The target is the pyocin activator protein PrtN, from Pseudomonadota: MALNINDFLWANYGPIMDSKAICKILHYPTVTALKMARSRGSLPFSPVTIEHRRGVFAMTNEIVEVLERIERERKLTTVSQKRRTEDTLA

The starting binder is an antibody Fv, with each chain numbered sequentially: VH: DVQLQESGPSLVKPSQTLSLTCSVTGDSISNQAWSWIRKFPGNRLEYMGYVTTEDFALYNPSLKSRISITRDTSKNQYYLDLNSVTTEDTATYYCANMQGEYWGQGTLVTVSA VL: DIVLTQSPATLSVTPGNSVSLSCRASQSISSNLHWYQQKSHESPRLLIKYASTLMSGIPSRFSGSGSGTDFTLSINSVETEDFGMYFCQQMRSPHLTFGGGTKLEIK

Predicted starting complex, target first:
């Protein structure tokens, strides 16, 4: 696969991603925004805690699944837009 | 060509701190996460911990109060400090990238009075 | 902690024969398992990543299979340079762990 999300994330972050990594990869503007999303229950992953450490953490494999789900949904939306365009041209 | 080289003492006395350096050439250490692994007599491998591109480090729970893994991107090096060593810490120590693709040659550290 | 149990502990084989090495995980790790070879006085060498992906430069006589809890490294037509230790490593949990190893030796 030309894009290997699993290899990329594990190479950079290992098995667990900290708040800074999560914000960078999932495009949260700040760690505060990420914490607010956790408080509201709106994170697309199940956050984990590390004993004696502050912040939001995630299993890297779960972030991989989030990114793969987003990519699948993008492809389905693109196919639907193509089908509607073709219907219009017919 | 990524290459890793461990350096540090080969003999450390009990209760002292074991300090090792991994020197990396062929790529910047800022481009991926890096690990320390050790192999005990009897061929048992133990993953000690890692440090990420965001300077997040996570350690084997059995070592967490004694271990520190840090890096210096300006020297392209990362480090292992293991405090309060005992003879049970005698092992060959390896540095490696997170994915296990590149390993140093290993350095034997003996802990002996 | 995820425990990886490798069997057999020692496997004696005549060159030219094929072998399979087992790694079993105490809980599902999907396909998050790597296989390493370590010959005497050498560093570990990554053979297989993610259960079945053969690393560049590794002979095609090596292959990996399995997912979940049961994993196998197969060596078709063992050669003399293949003797040594083989380790599996899980990449699922933050506390990365290795199996106890299988020693592959000449019969």
């Amino acid at each position: 696969m030309a894009l290997n999300i699993n290899d990329f994330l594990w190479a950079n972050y290992g098995p667990i991603m900290d708040s800074k990594a999560i914000c960078k990869i999932l495009h949260y503007p700040t760690v505060t925004a990420l914490k607010m999303a956790r408080s509201r229950g709106s994170l697309p992953f199940s956050p984990v805690t590390i004993e004696h450490r502050r912040g939001v953490f995630a299993m890297t494999n779960e972030i991989v699944e989030v990114l793969e789900r987003i990519e699948r949904e993008r492809k389905l939306t693109t196919v639907s837009q193509k089908r509607r365009t073709e219907d219009t041209l017919a | 060509d990524v290459q890793l080289q461990e350096s540090g003492p080969s003999l450390v006395k009990p209760s002292q701190t074991l300090s090792l350096t991994c020197s990396v050439t062929g790529d910047s250490i800022s481009n991926q996460a890096w690990s320390w692994i050790r192999k005990f007599p009897g061929n048992r491998l133990e993953y000690m911990g890692y440090v990420t591109t965001e300077d997040f480090a996570l350690y084997n729970p059995s070592l967490k109060s004694r271990i520190s893994i840090t890096r210096d991107t300006s020297k392209n090096q990362y480090y292992l400090d293991l405090n309060s060593v005992t003879t049970e810490d005698t092992a060959t120590y390896y540095c490696a990238n997170m994915q296990g693709e590149y390993w140093g040659q290993g350095t034997l550290v003996t802990v002996s009075a | 902690d995820i425990v990886l149990t490798q069997s057999p502990a020692t496997l004696s084989v005549t060159p030219g024969n094929s072998v399979s090495l087992s790694c079993r995980a105490s809980q599902s790790i999907s396909s998050n398992l790597h296989w390493y070879q370590q010959k005497s006085h050498e560093s570990p060498r990554l053979l297989i990543k993610y259960a079945s992906t053969l690393m560049s430069g590794i002979p095609s006589r090596f292959s990996g299979s399995g997912s979940g809890t049961d994993f196998t490294l197969s060596i078709n037509s063992v050669e003399t340079e293949d003797f040594g230790m083989y380790f599996c490593q899980q990449m699922r949990s933050p506390h990365l762990t290795f199996g106890g190893g299988t020693k592959l030796e000449i019969k």

The site on PrtN runs from helical N6, D7 and W10 through Y13 into a loop containing G14, P15 and I16. Nearby lie the charged D18, K20 and K24, along with I50, R53, F57, M59 and N61. Below, binder residues are labeled heavy or light, and the rest belong to the target.

Nothing here is measured: the structures are computed, and each binding change reflects how a prediction rates that variant's interface. Every variant is built on the current lead, the best design up to that point.

## Variant 1: light K49I

Light K49, a framework residue, forms a salt bridge with the target's D7. The K49I variant is predicted to bind the target worse, so the starting design remains the lead. The model finds no reliable pose for it. Isoleucine cannot pair with a carboxylate, and losing that pairing is the likely cost.

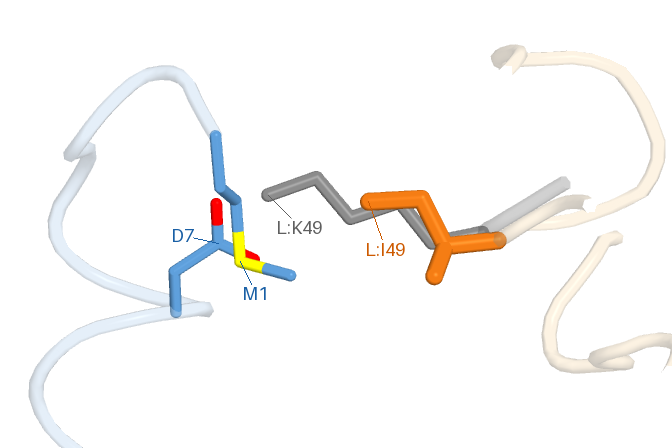
Light K49I near target M1 and D7, with the old side chain in gray, the new one in orange and target residues in blue. Here and below, any dashes link polar atoms that lie close in one sampled model; only those that persist from model to model count as bonds in the text.

## Variant 2: light N32H

Light N32, in CDR-L1, only grazes the target's N6 and N61. With the current lead as the baseline, N32H raises predicted affinity, and it is carried forward.

The histidine packs against N61, probably because its ring spans a gap that asparagine leaves open. Elsewhere, heavy E54 gains a backbone hydrogen bond to K20 and heavy L58 meets I16, while light Y50 loses its hydrogen bond to D7.

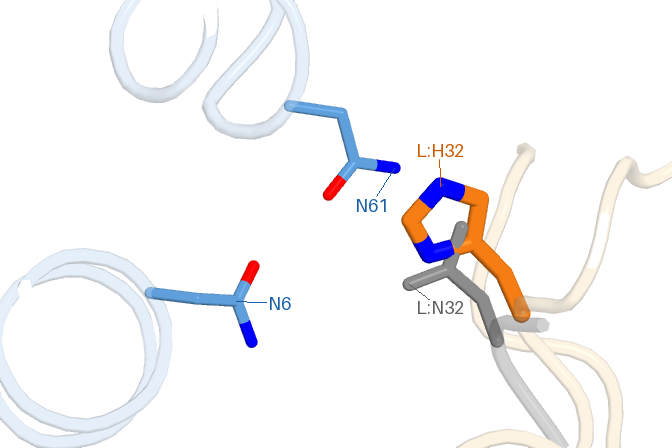
Light N32H beside target N6 and N61.

## Variant 3: heavy T52D

Heavy T52, in CDR-H2, rests against the target's Y13. Predicted binding after T52D is better than that of the current lead, and this variant takes over.

The aspartate still touches Y13 but sits near D18, a like charge, so its own contacts do not explain the gain. It may help the surrounding loop settle: heavy Y50 picks up a hydrogen bond to the Y13 backbone, although heavy E54 stops packing on Y13.

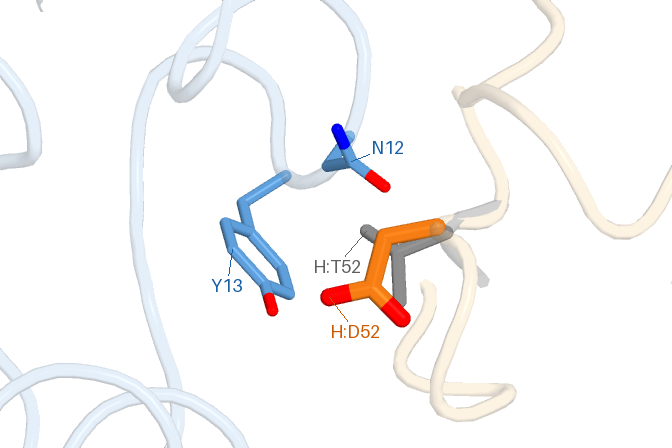
Heavy T52D beside target N12 and Y13.

## Variant 4: light L96Y

Light L96, in CDR-L3, packs against the target's W10. With L96Y, predicted affinity falls sharply, and the leucine stays.

Tyrosine touches both W10 and P15, but its neighbors suffer. Light M91 loses W10, and heavy Y50 and heavy T53 lose hydrogen bonds to the backbone of I16 and N12, respectively. The larger ring seems to wedge the target away from both chains.

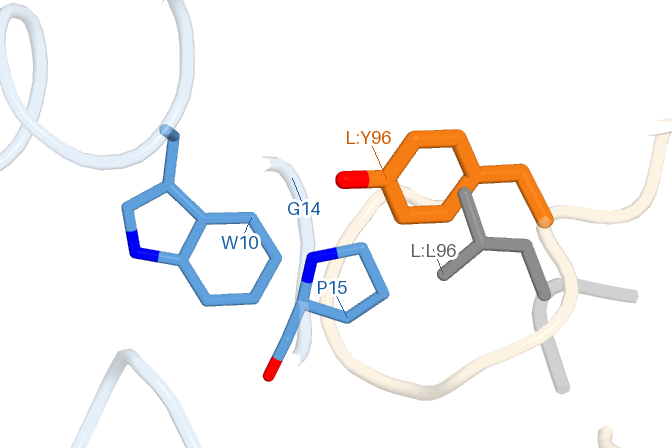
Light L96Y with target W10, G14 and P15.

## Variant 5: light R92K and light P94M

Both substitutions are in CDR-L3, where light R92 skims the target's M59 and N61 and light P94 packs on P15, I16 and M59. The double variant is predicted to bind better and becomes the current lead.

Lysine remains as peripheral as arginine was. Methionine gives up P15 but reaches I50 while keeping I16 and M59, and heavy T53 gains a hydrogen bond to N12. A flexible, nonpolar chain plausibly suits this hydrophobic patch, though the two substitutions arrive together and neither can claim the credit.

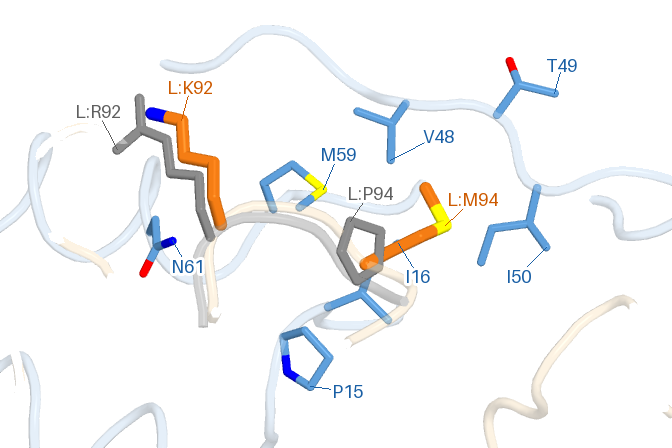
Light P94M and R92K with target P15, I16, V48, T49, I50, M59 and N61.

## Variant 6: light L96Y

The same substitution now goes into the updated lead, where light L96 contacts the target's W10 and P15. Against this baseline, L96Y greatly lowers predicted affinity and is dropped. This time no dependable pose emerges. The changes at light 92 and 94 have apparently made no room for tyrosine.

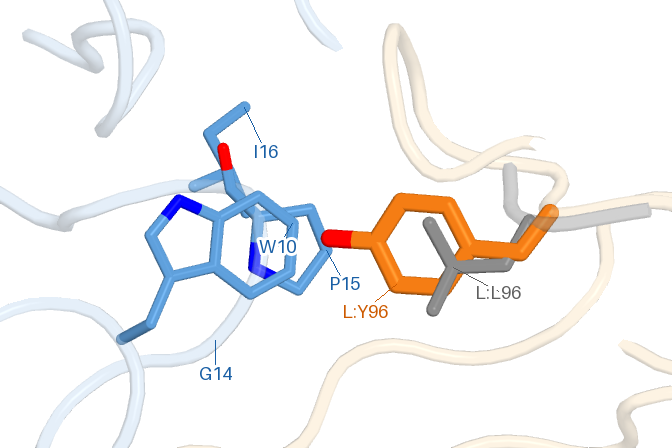
Light L96Y, placed on the earlier design's pose, with target W10, G14, P15 and I16.

## Variant 7: light Y50S and light L96Q

Light Y50, in CDR-L2, hydrogen-bonds to the target's N6, while light L96 lies against W10 and P15. Modeled binding after Y50S and L96Q is worse than that of the current lead, which stands.

Serine makes no lasting contact, and glutamine just brushes P15. Heavy Y50 also loses its hold on Y13 and G14, and a new hydrogen bond from light H32 to N61 does not compensate. Either shortening light 50 or making light 96 polar could be responsible.

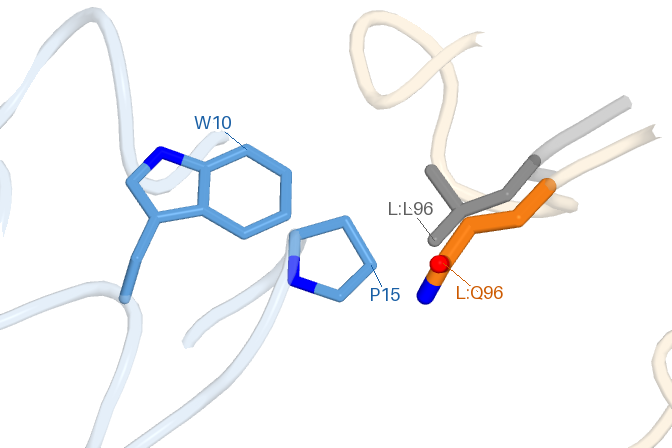
Light L96Q beside target W10 and P15.

## Variant 8: light Y50D and light L96P

Here aspartate replaces light Y50, the partner of N6, and proline replaces light L96, the neighbor of W10 and P15. With this pair, computed affinity falls, and neither is kept.

The aspartate puts a negative charge near the target's D7, and the proline touches P15 but no longer W10. Light M91 also loses its backbone hydrogen bond to N61. Repulsion and lost packing are both plausible causes.

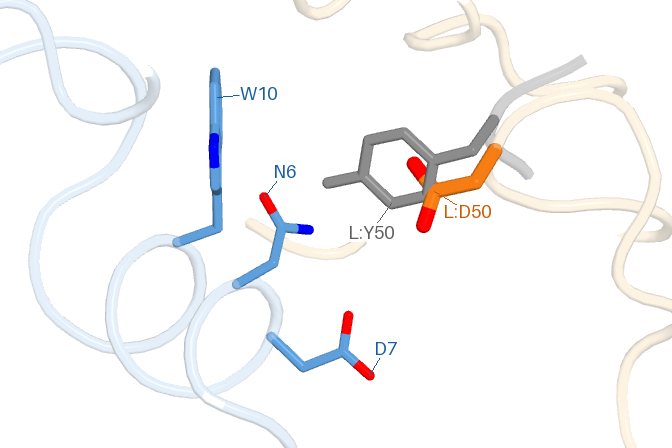
Light Y50D near target N6, D7 and W10.

## Variant 9: heavy E54D and light S30G

Heavy E54 forms a salt bridge with the target's K24, and meets K20 through packing and a backbone hydrogen bond. Light S30 has no consistent contact. The double variant is predicted to bind about as well, leaving the lead unchanged.

Aspartate keeps the salt bridge and the K20 packing, though not the hydrogen bond, and glycine stays out of contact. Preserving the charge may be enough.

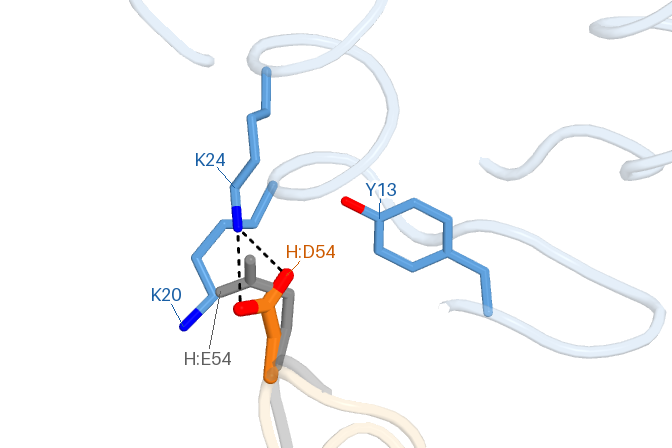
Heavy E54D with target Y13, K20 and K24.

## Variant 10: heavy Q32F and heavy Y50F

Heavy Q32 rests on the target's A11. Heavy Y50 packs along Y13, G14 and P15 and hydrogen-bonds to the backbone of Y13 and I16. Together, Q32F and Y50F keep predicted affinity at baseline, and the lead is retained.

Heavy F32 still covers A11, while heavy F50, lacking the hydroxyl, keeps only its contact with P15. Those hydrogen bonds may matter less than they appear to, unless one substitution is offsetting the other.

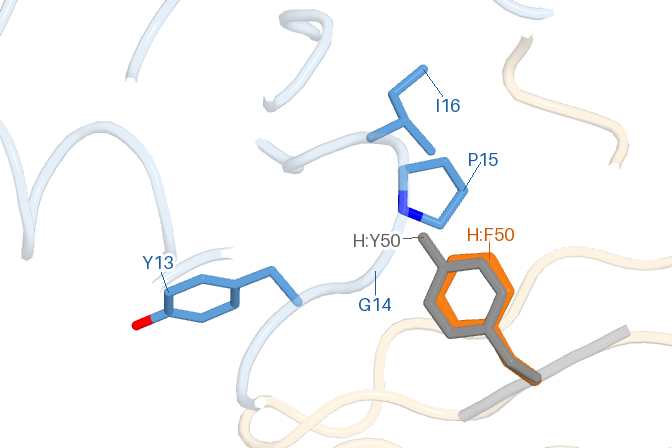
Heavy Y50F with target Y13, G14, P15 and I16.

## Variant 11: heavy M98D

Heavy M98, in CDR-H3, nestles against the target's W10, G14 and P15. Predicted binding after M98D is far worse than that of the current lead, so methionine stays.

The complex cannot be modeled with confidence. A short, charged side chain would probably lose the packing and pay to shed its water against this nonpolar surface.

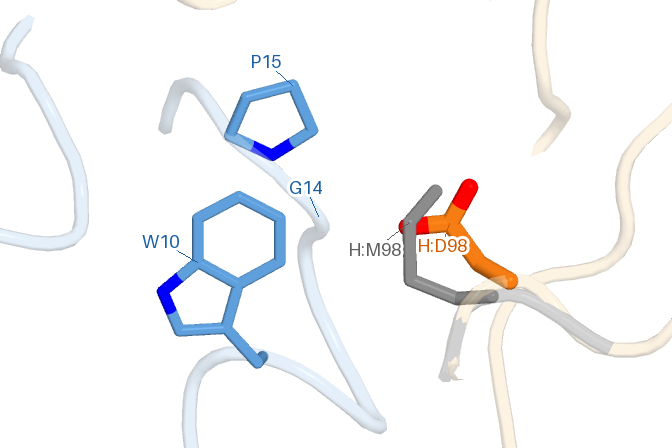
Heavy M98D, placed on the earlier design's pose, with target W10, G14 and P15.

## Variant 12: light M91V and light K92Y

Light M91 packs on the target's W10 and makes a backbone hydrogen bond to N61, while light K92 lies at the fringe of M59 and N61. With M91V and K92Y, computed affinity stays about where it was, and the lead holds.

Valine preserves both interactions, and tyrosine is as loosely engaged as lysine. A smaller hydrophobic residue appears sufficient at light 91.

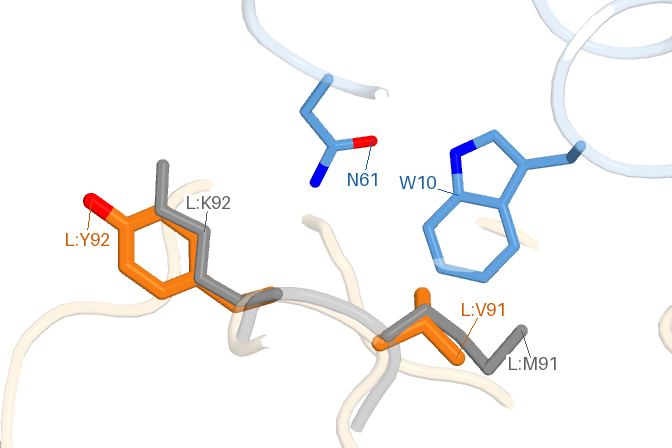
Light M91V and K92Y with target W10 and N61.

## Variant 13: heavy A57T

Heavy A57 hydrogen-bonds through its backbone to the target's R53. The A57T variant is expected to bind about as well and is not adopted.

Threonine keeps the bond, as makes sense for a main-chain interaction. Heavy F56 gains contact with I50 as light M94 loses it, and heavy T53 gives up a hydrogen bond to N12, with little apparent net effect.

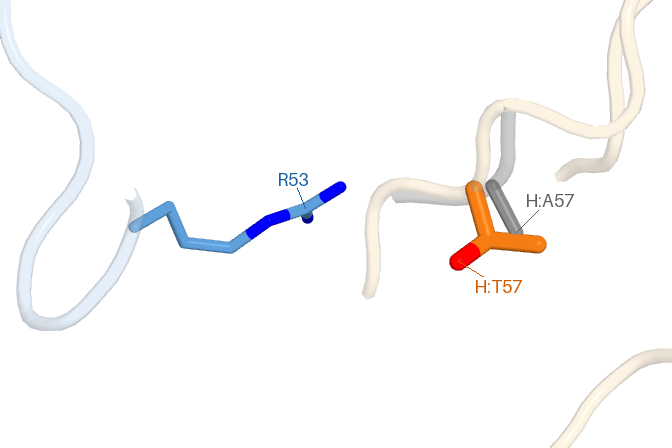
Heavy A57T beside target R53.

## Variant 14: heavy D52S and light K92R

Heavy D52 touches the target's Y13 and sits close to D18, while light K92 only grazes M59 and N61. Relative to the current lead, D52S with K92R leaves predicted affinity essentially level, so neither is carried forward.

Serine keeps the Y13 contact without the like charge, and the restored arginine remains peripheral. This suggests that heavy 52 needs no negative charge and that another small polar residue can serve.

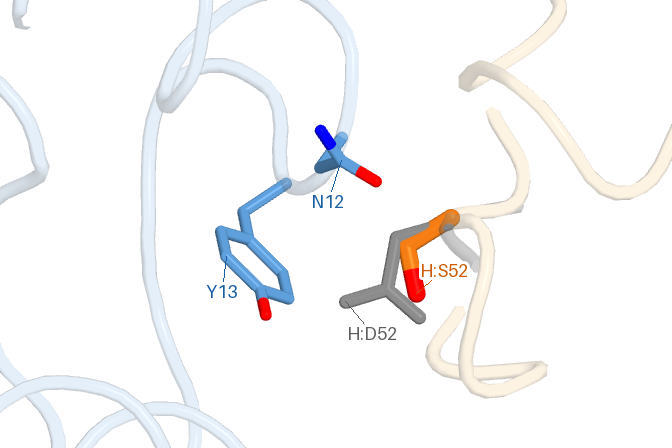
Heavy D52S beside target N12 and Y13.

## Variant 15: heavy E54D

This time heavy E54, the partner of the target's K20 and K24, is shortened on its own. Modeled binding after E54D is on par with that of the current lead, which keeps its glutamate.

Again the K24 salt bridge and K20 packing survive while the backbone hydrogen bond disappears. Either acid seems able to reach these flexible lysines.

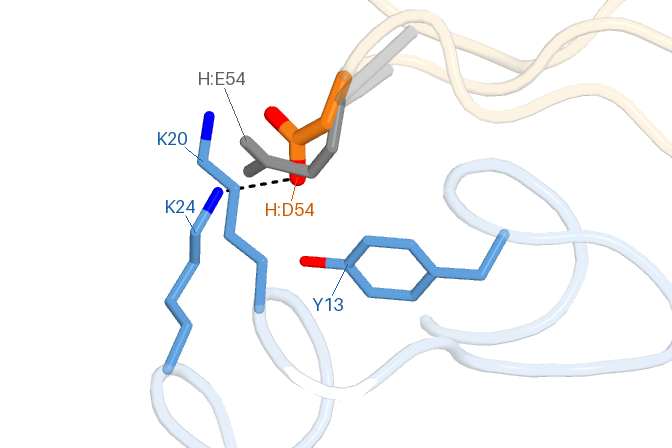
Heavy E54D with target Y13, K20 and K24.

## Variant 16: heavy D52L

Leucine now replaces heavy D52, which lies against the target's Y13 and near D18. With D52L, predicted affinity falls steeply, and the aspartate stays.

The model cannot settle on a pose. Threonine, aspartate and serine all fit here, so the likely problem is a bulkier, nonpolar side chain in a tight spot near the target's backbone.

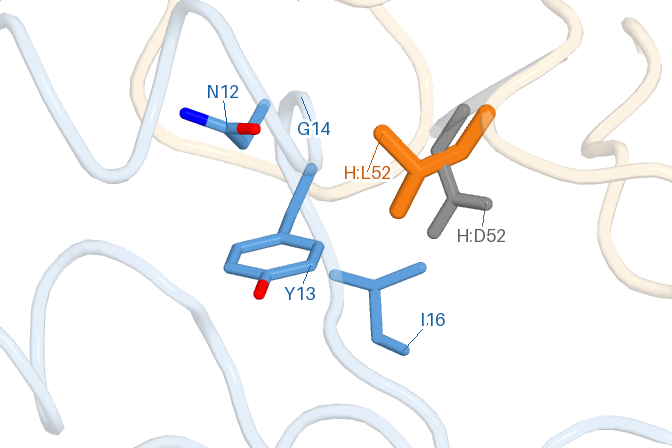
Heavy D52L, placed on the earlier design's pose, with target N12, Y13, G14 and I16.

## Variant 17: light L96F

Light L96, packed against the target's W10 and P15, becomes phenylalanine. The L96F variant is predicted to bind far worse and is set aside.

The ring touches both residues, yet heavy Y50 and heavy T53 lose their hydrogen bonds to the backbone of I16 and N12, just as with tyrosine. That points to the ring's bulk, rather than tyrosine's hydroxyl, as the trouble.

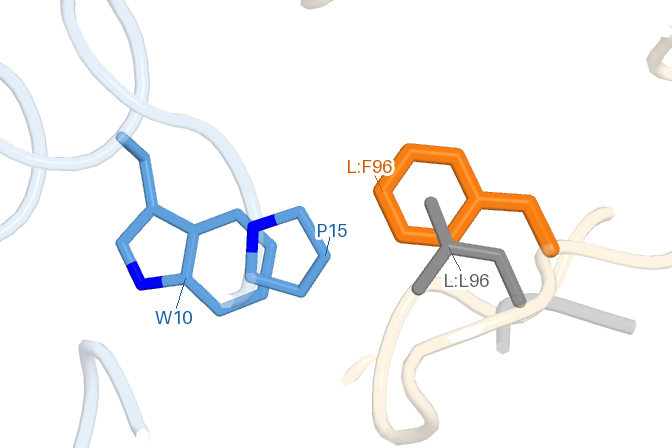
Light L96F beside target W10 and P15.

## Variant 18: heavy Y50M and heavy Q99Y

Heavy Y50 lines the target's Y13 to I16 stretch, and heavy Q99 packs on W10 and A11. With the current lead as the baseline, Y50M plus Q99Y lowers predicted affinity, and the pair is not kept.

Heavy Y99 hydrogen-bonds to N6 and D7 and packs on D7 and W10, but heavy M50 hardly reaches Y13, G14 or P15. Losing the ring at heavy 50 may outweigh the new bonds, although the two effects cannot be separated.

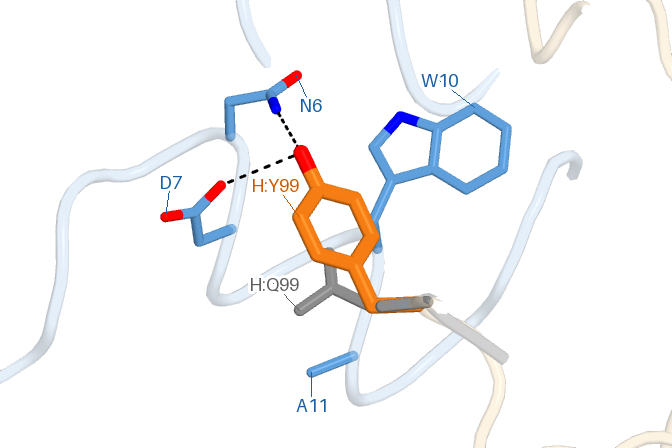
Heavy Q99Y with target N6, D7, W10 and A11.

## What PrtN wants from a binder

The best design is variant 5, which carries heavy T52D and light N32H, R92K and P94M. It is predicted to bind far better than the starting design, with a confidently modeled interface.

Its sequence is: VH: DVQLQESGPSLVKPSQTLSLTCSVTGDSISNQAWSWIRKFPGNRLEYMGYVDTEDFALYNPSLKSRISITRDTSKNQYYLDLNSVTTEDTATYYCANMQGEYWGQGTLVTVSA VL: DIVLTQSPATLSVTPGNSVSLSCRASQSISSHLHWYQQKSHESPRLLIKYASTLMSGIPSRFSGSGSGTDFTLSINSVETEDFGMYFCQQMKSMHLTFGGGTKLEIK

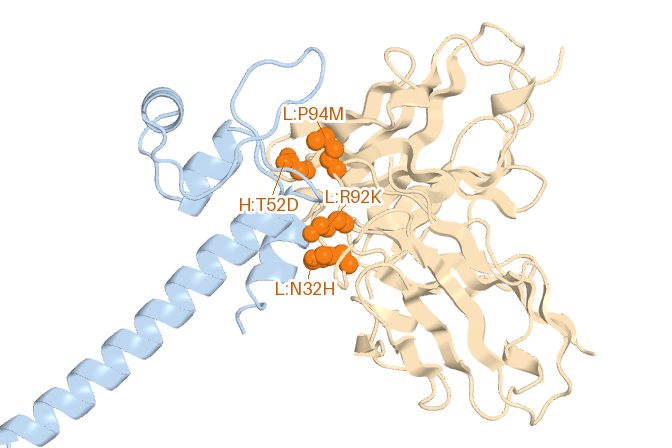
The final complex, with the target in pale blue, the binder in pale orange and side chains that differ from the start as orange spheres.

The predictions favor nonpolar side chains that fit closely around the target's W10, G14 and P15: methionine at heavy 98, leucine at light 96, and methionine or valine at light 91. An aromatic ring at heavy 50 appears to suit the adjoining loop. The best design also extends light M94 toward I16, I50 and M59, and packs light H32 against N61.

Around that core, they favor light K49 opposite D7, an acid at heavy 54 opposite K24, and aspartate or serine at heavy 52 beside Y13. Heavy A33, T53 and A57 supply backbone hydrogen bonds to A11, N12 and R53, while light 92 tolerates quite different side chains.

The predictions argue against an aromatic ring at light 96, an acid at heavy 98, leucine at heavy 52 and loss of the lysine at light 49. Less certainly, they discourage replacing light Y50 and light L96, which fares worse in both pairings tried. On this surface, a larger side chain seems to pay only when its neighbors can keep their own contacts.